Engineer: A histidine on one strand of our target, a bacterial SET domain-containing protein, lies against the third helix of a 74-residue minibinder.

The target sequence is: MNQGAALYIHPGVKVRPCAWGYGVFTDAFIKAGDLIEECHYVKLPRAHSQNPQLQDYVFQLQWAANEAPREGEWVALVLGYGMIYNHAREPNTAYHREVARDLFCYHALRDIHPGEQLCISYGEDWWMSREQGVPA

The starting binder is: GEAEQAAFQRKARGVLRAILADPRYTSPDLRRRVRRLAELLSQEGLDEETQRAGRVEYYRILQEAPHDVGDFTD

The two are predicted to dock like this:
Amino acid sequence: MNQGAALYIHPGVKVRPCAWGYGVFTDAFIKAGDLIEECHYVKLPRAHSQNPQLQDYVFQLQWAANEAPREGEWVALVLGYGMIYNHAREPNTAYHREVARDLFCYHALRDIHPGEQLCISYGEDWWMSREQGVPA
Amino acid sequence: GEAEQAAFQRKARGVLRAILADPRYTSPDLRRRVRRLAELLSQEGLDEETQRAGRVEYYRILQEAPHDVGDFTD
């Protein structure tokens, strides 16, 4: 599969402290549409993700419309910097699961300039459930 | 290169068609964007700026309408 293959991370991208913890930032210009990072992930049964310390970090695994969650309904713990990206109402970074490669991939939604934080959207439901919505 | 862009366009068109077939995504505006992008990505010889705009729109659509056959289908 993708075992043993090198994963991409844009060379300017790094983790830095910010107001409520950490965030992902860039020291380099990243052009709209560019790949930012490829991340492995591990699956976790949803029942095991009820730990309050995990709830802000898990990613939903989308289901085909004809599937229903079962006892084995899953969430993802995204590795690399995948769980460190903070969110914003107008994100500059998108992520998706690349099914064929079994990875989470992050791409620039616009030109991102040196010094900027790379922010994603956790979705409207996440925002509504967490009114302080800016992750540390 | 040209081969990578062609592979991207082929894959993206498939995902976009799957989104249109998915009953979860019913917004007329979203569906219009998806159809328009699929049409754009059916063209050959797109210049680099158009290729980038297409990729950006694709990734933006995937944030709004994630279409991902879960881990359970491999």
């Amino acid at each position: 599969m993708n075992q043993g293959a090198a994963l991409y991370i844009h060379p300017g991208v790094k983790v830095r402290p910010c107001a409520w913890g950490y965030g992902v930032f860039t020291d380099a210009f990243i052009k709209a549409g560019d790949l930012i990072e490829e991340c492995h992930y591990v699956k976790l049964p949803r029942a095991h993700s009820q730990n309050p310390q995990l709830q802000d970090y898990v990613f939903q695994l989308q289901w085909a419309a004809n599937e229903a969650p079962r006892e084995g309904e899953w969430v993802a713990l995204v590795l690399g910097y995948g769980m460190i990206y903070n969110h914003a109402r107008e994100p500059n970074t998108a992520y998706h699961r690349e099914v064929a490669r079994d990875l989470f991939c992050y791409h620039a939604l616009r030109d991102i300039h040196p010094g900027e934080q790379l922010c994603i959207s956790y979705g409207e439901d996440w925002w509504m459930s967490r009114e302080q919505g800016v992750p540390a | 290169g040209e081969a990578e862009q062609a592979a991207f366009q082929r894959k993206a068109r498939g995902v976009l068609r799957a989104i249109l077939a998915d009953p979860r995504y019913t917004s007329p505006d979203l569906r219009r964007r998806v159809r328009r992008l699929a049409e754009l990505l059916s063209q050959e010889g797109l210049d680099e700026e158009t290729q980038r705009a297409g990729r950006v729109e694709y990734y933006r659509i995937l944030q709004e309408a994630p279409h991902d056959v879960g881990d359970f289908t491999d």

How do they meet?

Analyst: Every structure and binding effect here is predicted by computation rather than measured at the bench. That histidine is target H96, touched by binder Y59 and L62. On the same helix, R52 forms a salt bridge with target D34, V56 and R60 rest against target L109, and Q63 hydrogen bonds to the target backbone. Elsewhere, binder K11 pairs with target E98, and binder D68 with target R97. Each step mutates the best binder so far, the parent sequence.

Engineer: Does Y59F bind less or more avidly than the parent sequence?

Analyst: Less avidly, by prediction. Phenylalanine still lies against target H96 and H107, but the hydrogen bond to H107 is lost and the binder shifts. The tyrosine hydroxyl appears to help position the helix, and Y59 stays.

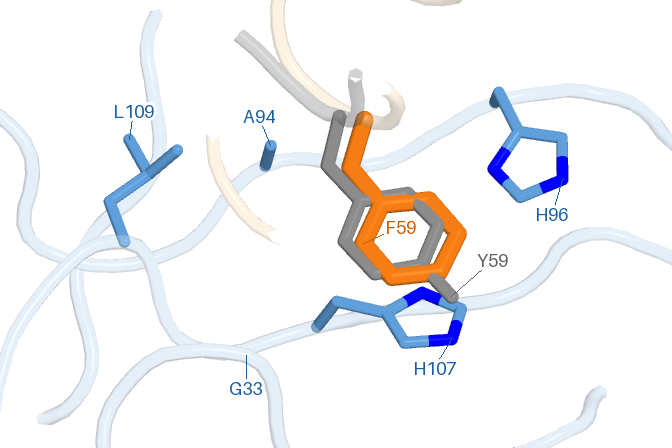
Y59F beside target H96 and H107, with the old side chain gray, the new one orange and target residues blue. Here and below, any dashes link polar atoms that lie close in one sampled model; the text goes by what most predictions agree on, which may be fewer bonds.

Engineer: Would P66N+D68P hurt the binder's grip?

Analyst: No, predicted binding holds steady. In the binder's tail, proline keeps contact with target V99 but gives up the R97 salt bridge, while N66 grazes target Q60 to Q62. Binder V69 gains contact with target H96 and a backbone hydrogen bond to R97, which may compensate. The pair is not adopted.

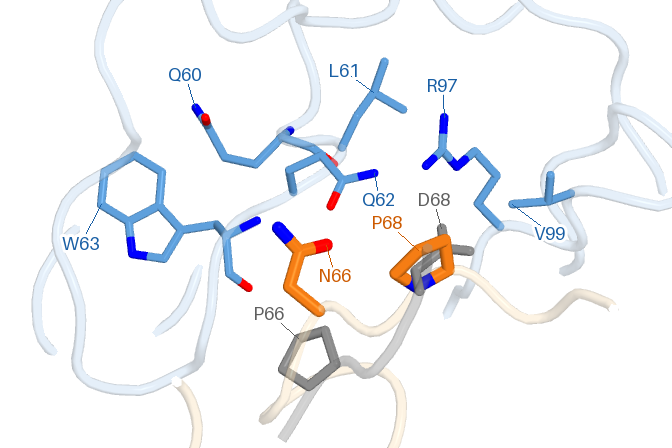
P66N+D68P near target Q60, Q62, R97 and V99.

Engineer: Does T73K hold the target more tightly?

Analyst: Seemingly not; its modelled grip stays similar. The binder shifts, but neither side chain makes lasting contact from this end of the tail. T73 remains.

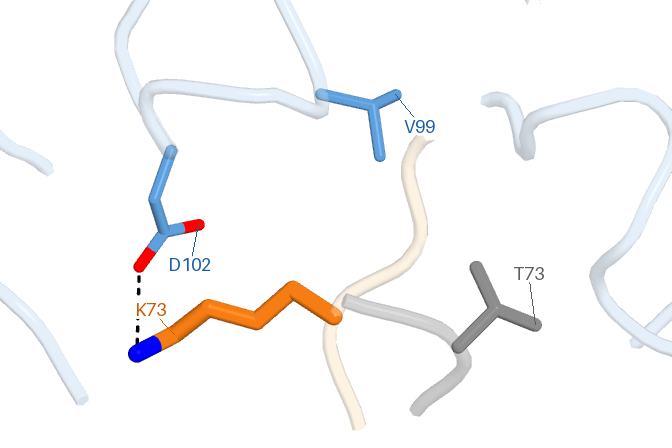
T73K with target V99 and D102, the old binder overlaid on the new pose.

Engineer: Does R60I+L62N outperform the parent sequence?

Analyst: No, it is predicted to underperform badly and is dropped. These helix positions touch target L109 and H96 in the parent, but the variant cannot be placed reliably. A polar asparagine may cover the histidine poorly, and branched isoleucine lacks arginine's reach, though this step cannot separate their effects.

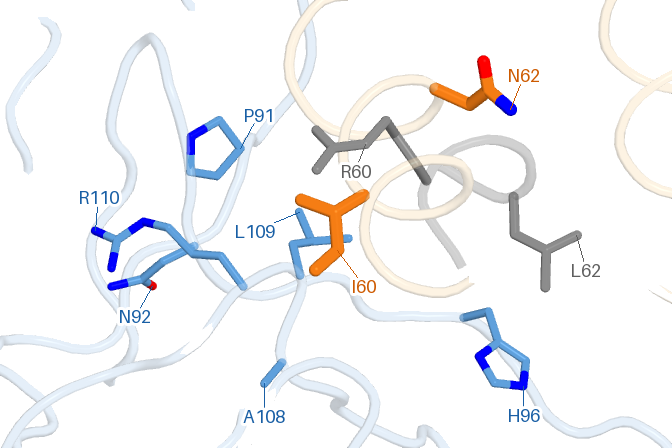
R60I+L62N overlaid on the earlier pose, near target H96 and L109.

Engineer: Does G70W do anything to binding at all?

Analyst: Not really, it is computed to be neutral. The tail glycine skims target E67, and tryptophan finds no steady partner. Binder R24 gains contact with target A64, while binder Q63 loses its hydrogen bond to target S121. G70 stays.

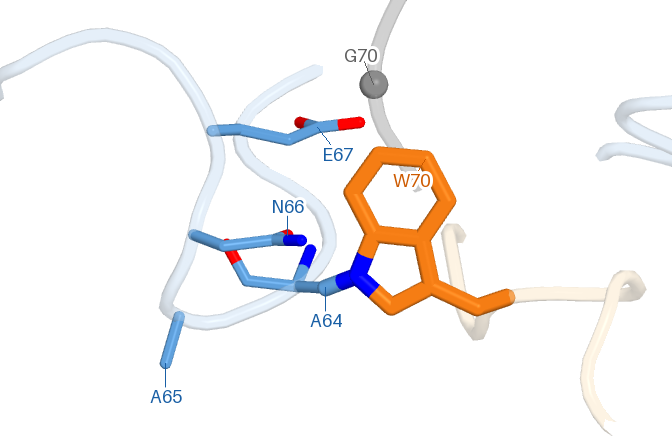
G70W with target A64 to E67, the old binder overlaid on the new pose.

Engineer: Does D22T+R55Q retain, exceed or fall short of the parent's binding?

Analyst: It falls far short in the prediction and is discarded. Binder D22, in a loop, only brushes target A65, and R55, on the third helix, only brushes target G33. The variant has no dependable placement, which such slight contacts do not explain.

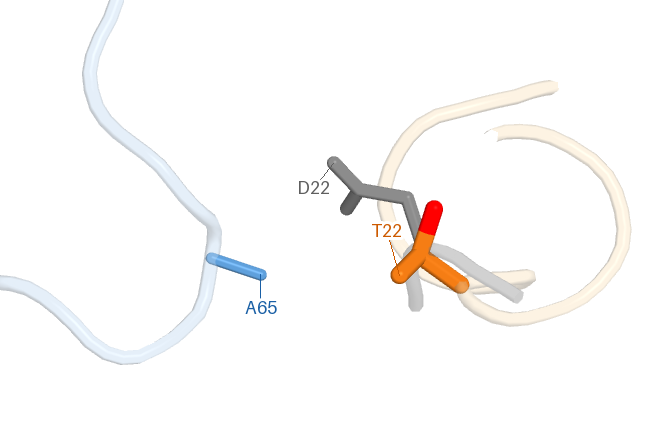
D22T overlaid on the earlier pose, near target A65.

Engineer: Is R55S+Y59L a less or more avid binder?

Analyst: Far less avid, as modelled, so the parent stands. No clear binding arrangement emerges. Leucine cannot reproduce tyrosine's aromatic contact with target H96 and H107 or its hydrogen bond, but losing binder R55, near target G33, may also contribute.

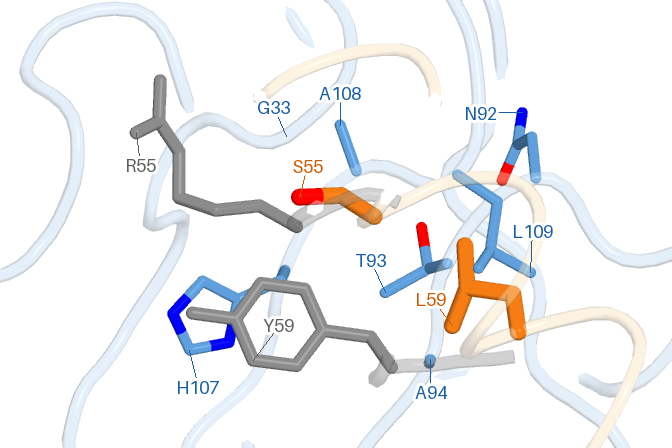
R55S+Y59L overlaid on the earlier pose, near target G33, H107 and L109.

Engineer: Would R52W hurt the grip?

Analyst: Yes, it should greatly weaken predicted binding. Tryptophan lies against target K31 and A32 but loses arginine's salt bridge to D34 and hydrogen bond to the A32 backbone. Binder D68 also loses its salt bridge. Arginine's polar links apparently outweigh any repulsion from target K31, and R52 stays.

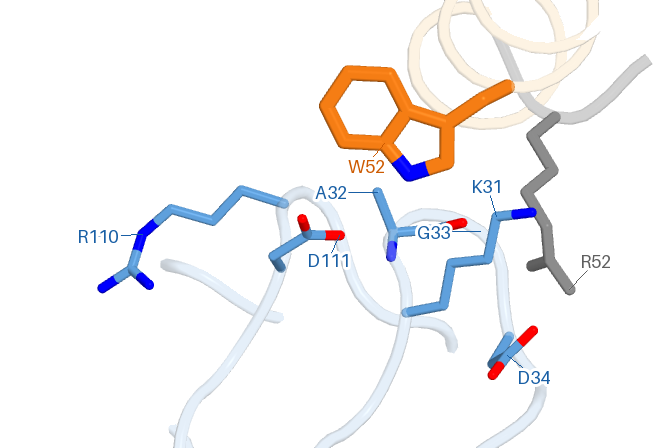
R52W beside target K31, A32 and D34.

Engineer: Does Y59V hold on more tightly?

Analyst: Seemingly not; its computed grip loosens sharply, leaving its placement uncertain. Valine offers target H96 and H107 neither a ring nor a hydroxyl, and suits helices poorly. The smaller loss with phenylalanine suggests that the ring itself matters. Tyrosine is retained.

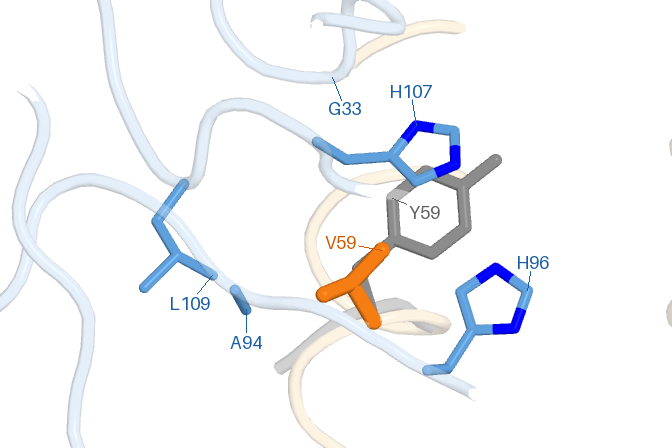
Y59V with target H96, H107 and L109.

Engineer: Does Q63H+P66N outperform the parent sequence?

Analyst: Yes, it is predicted to bind better and becomes the parent sequence. Binder H63 keeps glutamine's contacts with target A94 and Y95, including the Y95 backbone hydrogen bond, but not the bond to S121. N66 grazes target Q60 instead of Q62. The binder shifts, and its V69 meets target H96 and bonds to the R97 backbone. Those V69 contacts also appear with P66N+D68P, so removing P66 may free the tail, but neither mutation is tested alone.

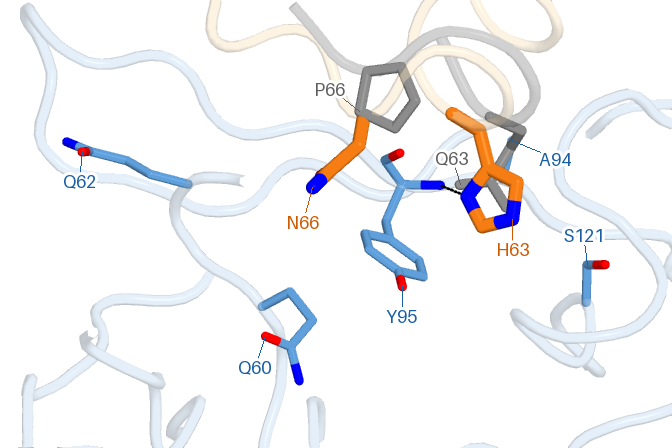
Q63H+P66N near target Q60, A94, Y95 and S121.

Engineer: Does Q43R change binding at all?

Analyst: Not really, the prediction is neutral. The binder shifts, but this loop position has no lasting target contact with either side chain. Q43 stays.

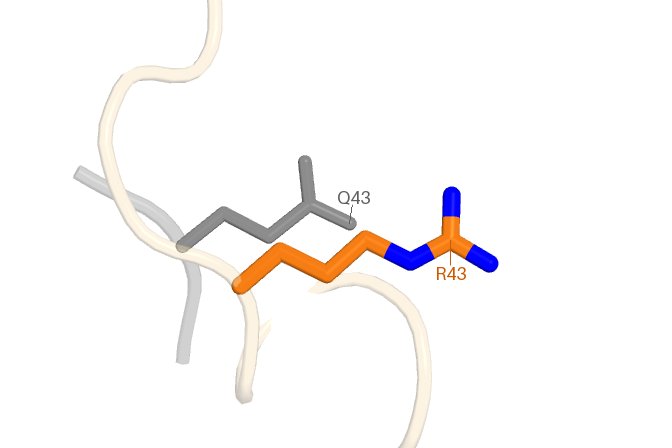
Q43R, with no target residue near enough to draw.

Engineer: Does A65V+D71K retain, exceed or fall short of the parent's binding?

Analyst: It is predicted to fall short and is dropped. Binder position 65 remains out of contact. K71, unlike the aspartate, bonds to the backbone of target D56 and Y57 and touches F59, Y122 and W126, while its neighbours engage target Q60. However, binder H63 loses its hydrogen bond, D68 its salt bridge, and V69 its contact with target H96. The new contacts seem to displace more useful ones.

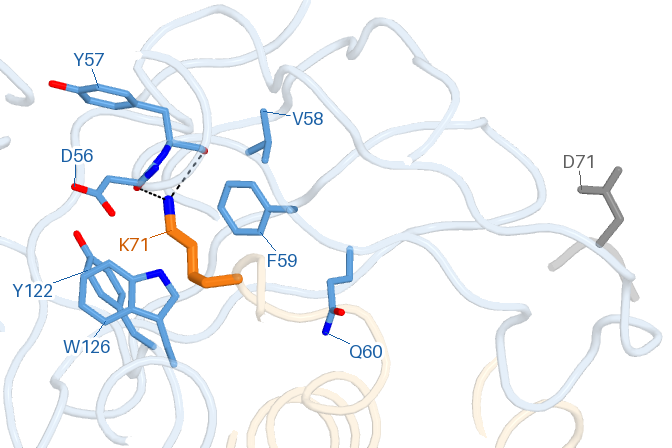
D71K near target D56, Y57, F59, Y122 and W126, the old binder overlaid on the new pose.

Engineer: Does A65S bind less or more avidly?

Analyst: About equally avidly, by prediction. The binder shifts and serine, at the helix end, just reaches target Q62, apparently too lightly to matter. Alanine remains.

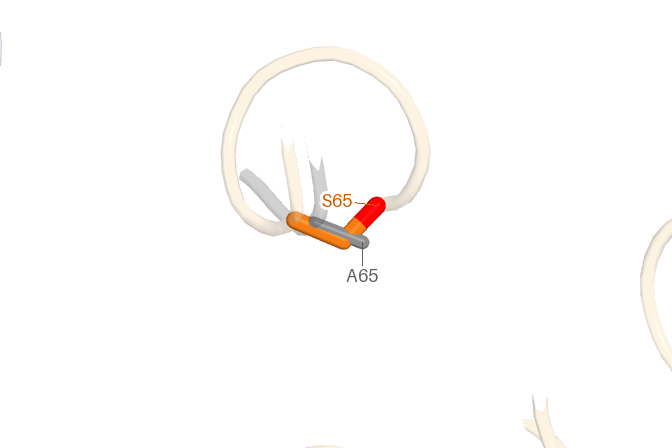
A65S, with no target residue near enough to draw.

Engineer: Would Q43R+D68P hurt the grip?

Analyst: Yes, modelled binding weakens greatly, and the pair is discarded. R43 has no steady partner, while P68 touches target Q62 and V99 but loses R97 as the binder shifts. Q43R alone is neutral, which points to the proline. D68P is tolerated in the earlier pairing, perhaps because P66N brings an offsetting gain there that this parent already has.

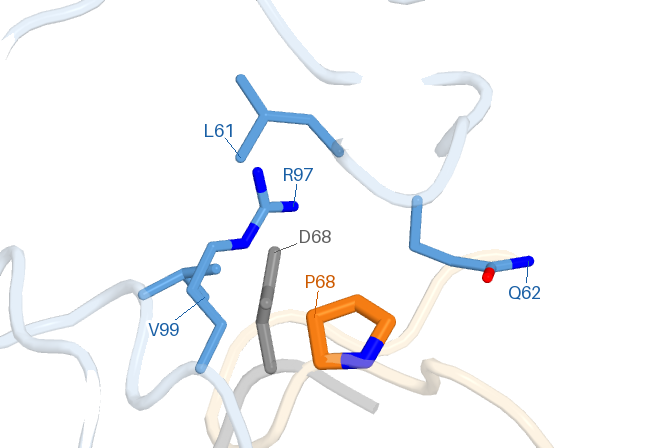
D68P near target Q62, R97 and V99.

Engineer: Does Y59Q+R60H hold the target more tightly?

Analyst: Seemingly not; its predicted grip is far looser, with no trustworthy placement. The parent's contacts with target H96, H107 and L109 are all at stake. The result fits the other losses at binder Y59, though R60H may share responsibility. Neither is kept.

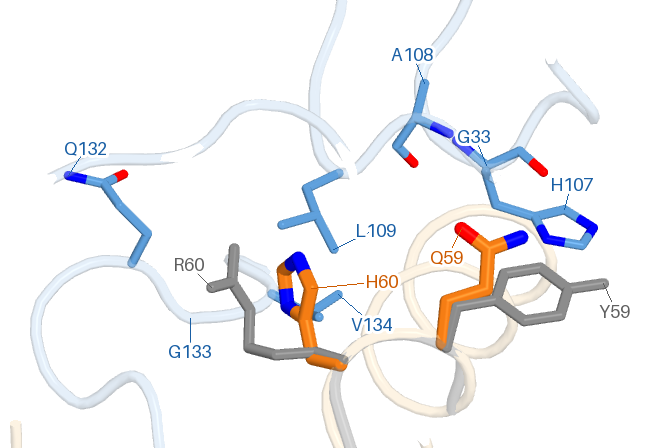
Y59Q+R60H overlaid on the earlier pose, near target H107 and L109.

Engineer: Does R60V+D68S outperform the parent sequence?

Analyst: No, it underperforms by a wide computed margin and is dropped. Valine loses target L109, serine loses target R97 and V99, and the binder sits differently. Shortening one side chain and neutralizing the other plausibly releases both helix and tail.

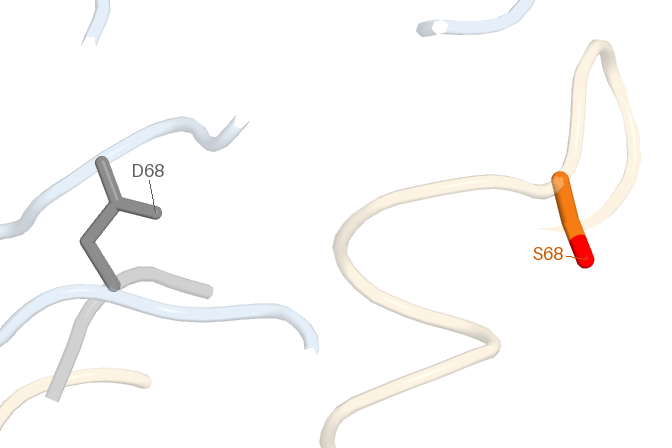
D68S, the old binder overlaid on the new pose, with no target residue near enough to draw.

Engineer: Does H67F do anything to binding?

Analyst: Yes, it greatly strengthens predicted binding and is carried forward. The tail histidine only skims target H96 and R97, and phenylalanine adds just a light touch on Q62, so direct contact explains little. The binder shifts, however, bringing its Y25 against target W63 and its N66 into a hydrogen bond with the target L61 backbone. The nonpolar ring may help seat both loops.

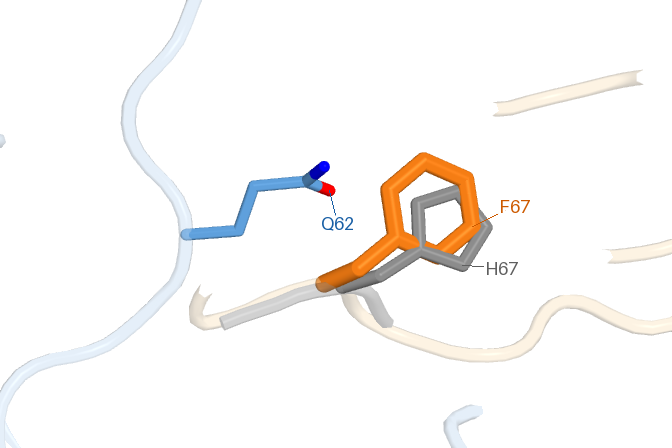
H67F beside target Q62.

Engineer: Which design is best overall?

Analyst: Q63H+P66N+H67F, predicted to bind far better than the start, with a confidently modelled interface.

Its sequence is: GEAEQAAFQRKARGVLRAILADPRYTSPDLRRRVRRLAELLSQEGLDEETQRAGRVEYYRILHEANFDVGDFTD

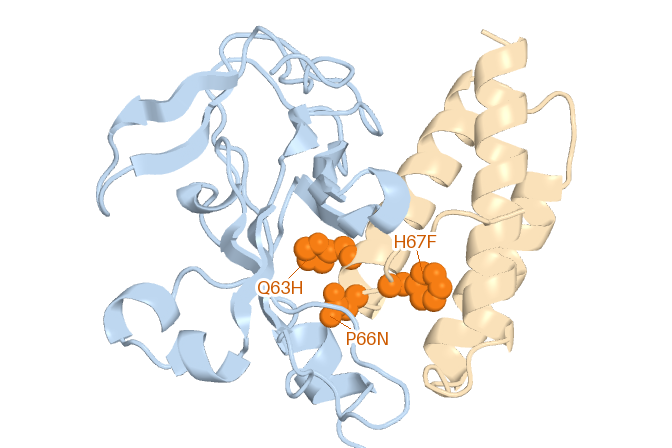
The final complex, with the target pale blue, the binder pale orange and side chains that differ from the start as orange spheres.

Engineer: What does this target want from a binder?

Analyst: The predictions favor a helix with tyrosine at 59, offering a ring and hydroxyl to the target's H96 and H107 patch, and arginine at 52 for target D34 and the A32 backbone. The best design also covers target L109 with V56 and R60, covers H96 with L62, and bonds H63 to the backbone of target Y95 and S121, although no step isolates those roles.

In the tail, they favor aspartate at 68 for target R97 and phenylalanine at 67, with N66 and V69 bonding to the target backbone. Avoid replacing binder Y59 or R52, or trading the tail's existing links for new contacts. Be wary of changing binder D22, R55, R60 or L62, since paired mutations involving them sharply reduce predicted binding, even where direct contact is slight.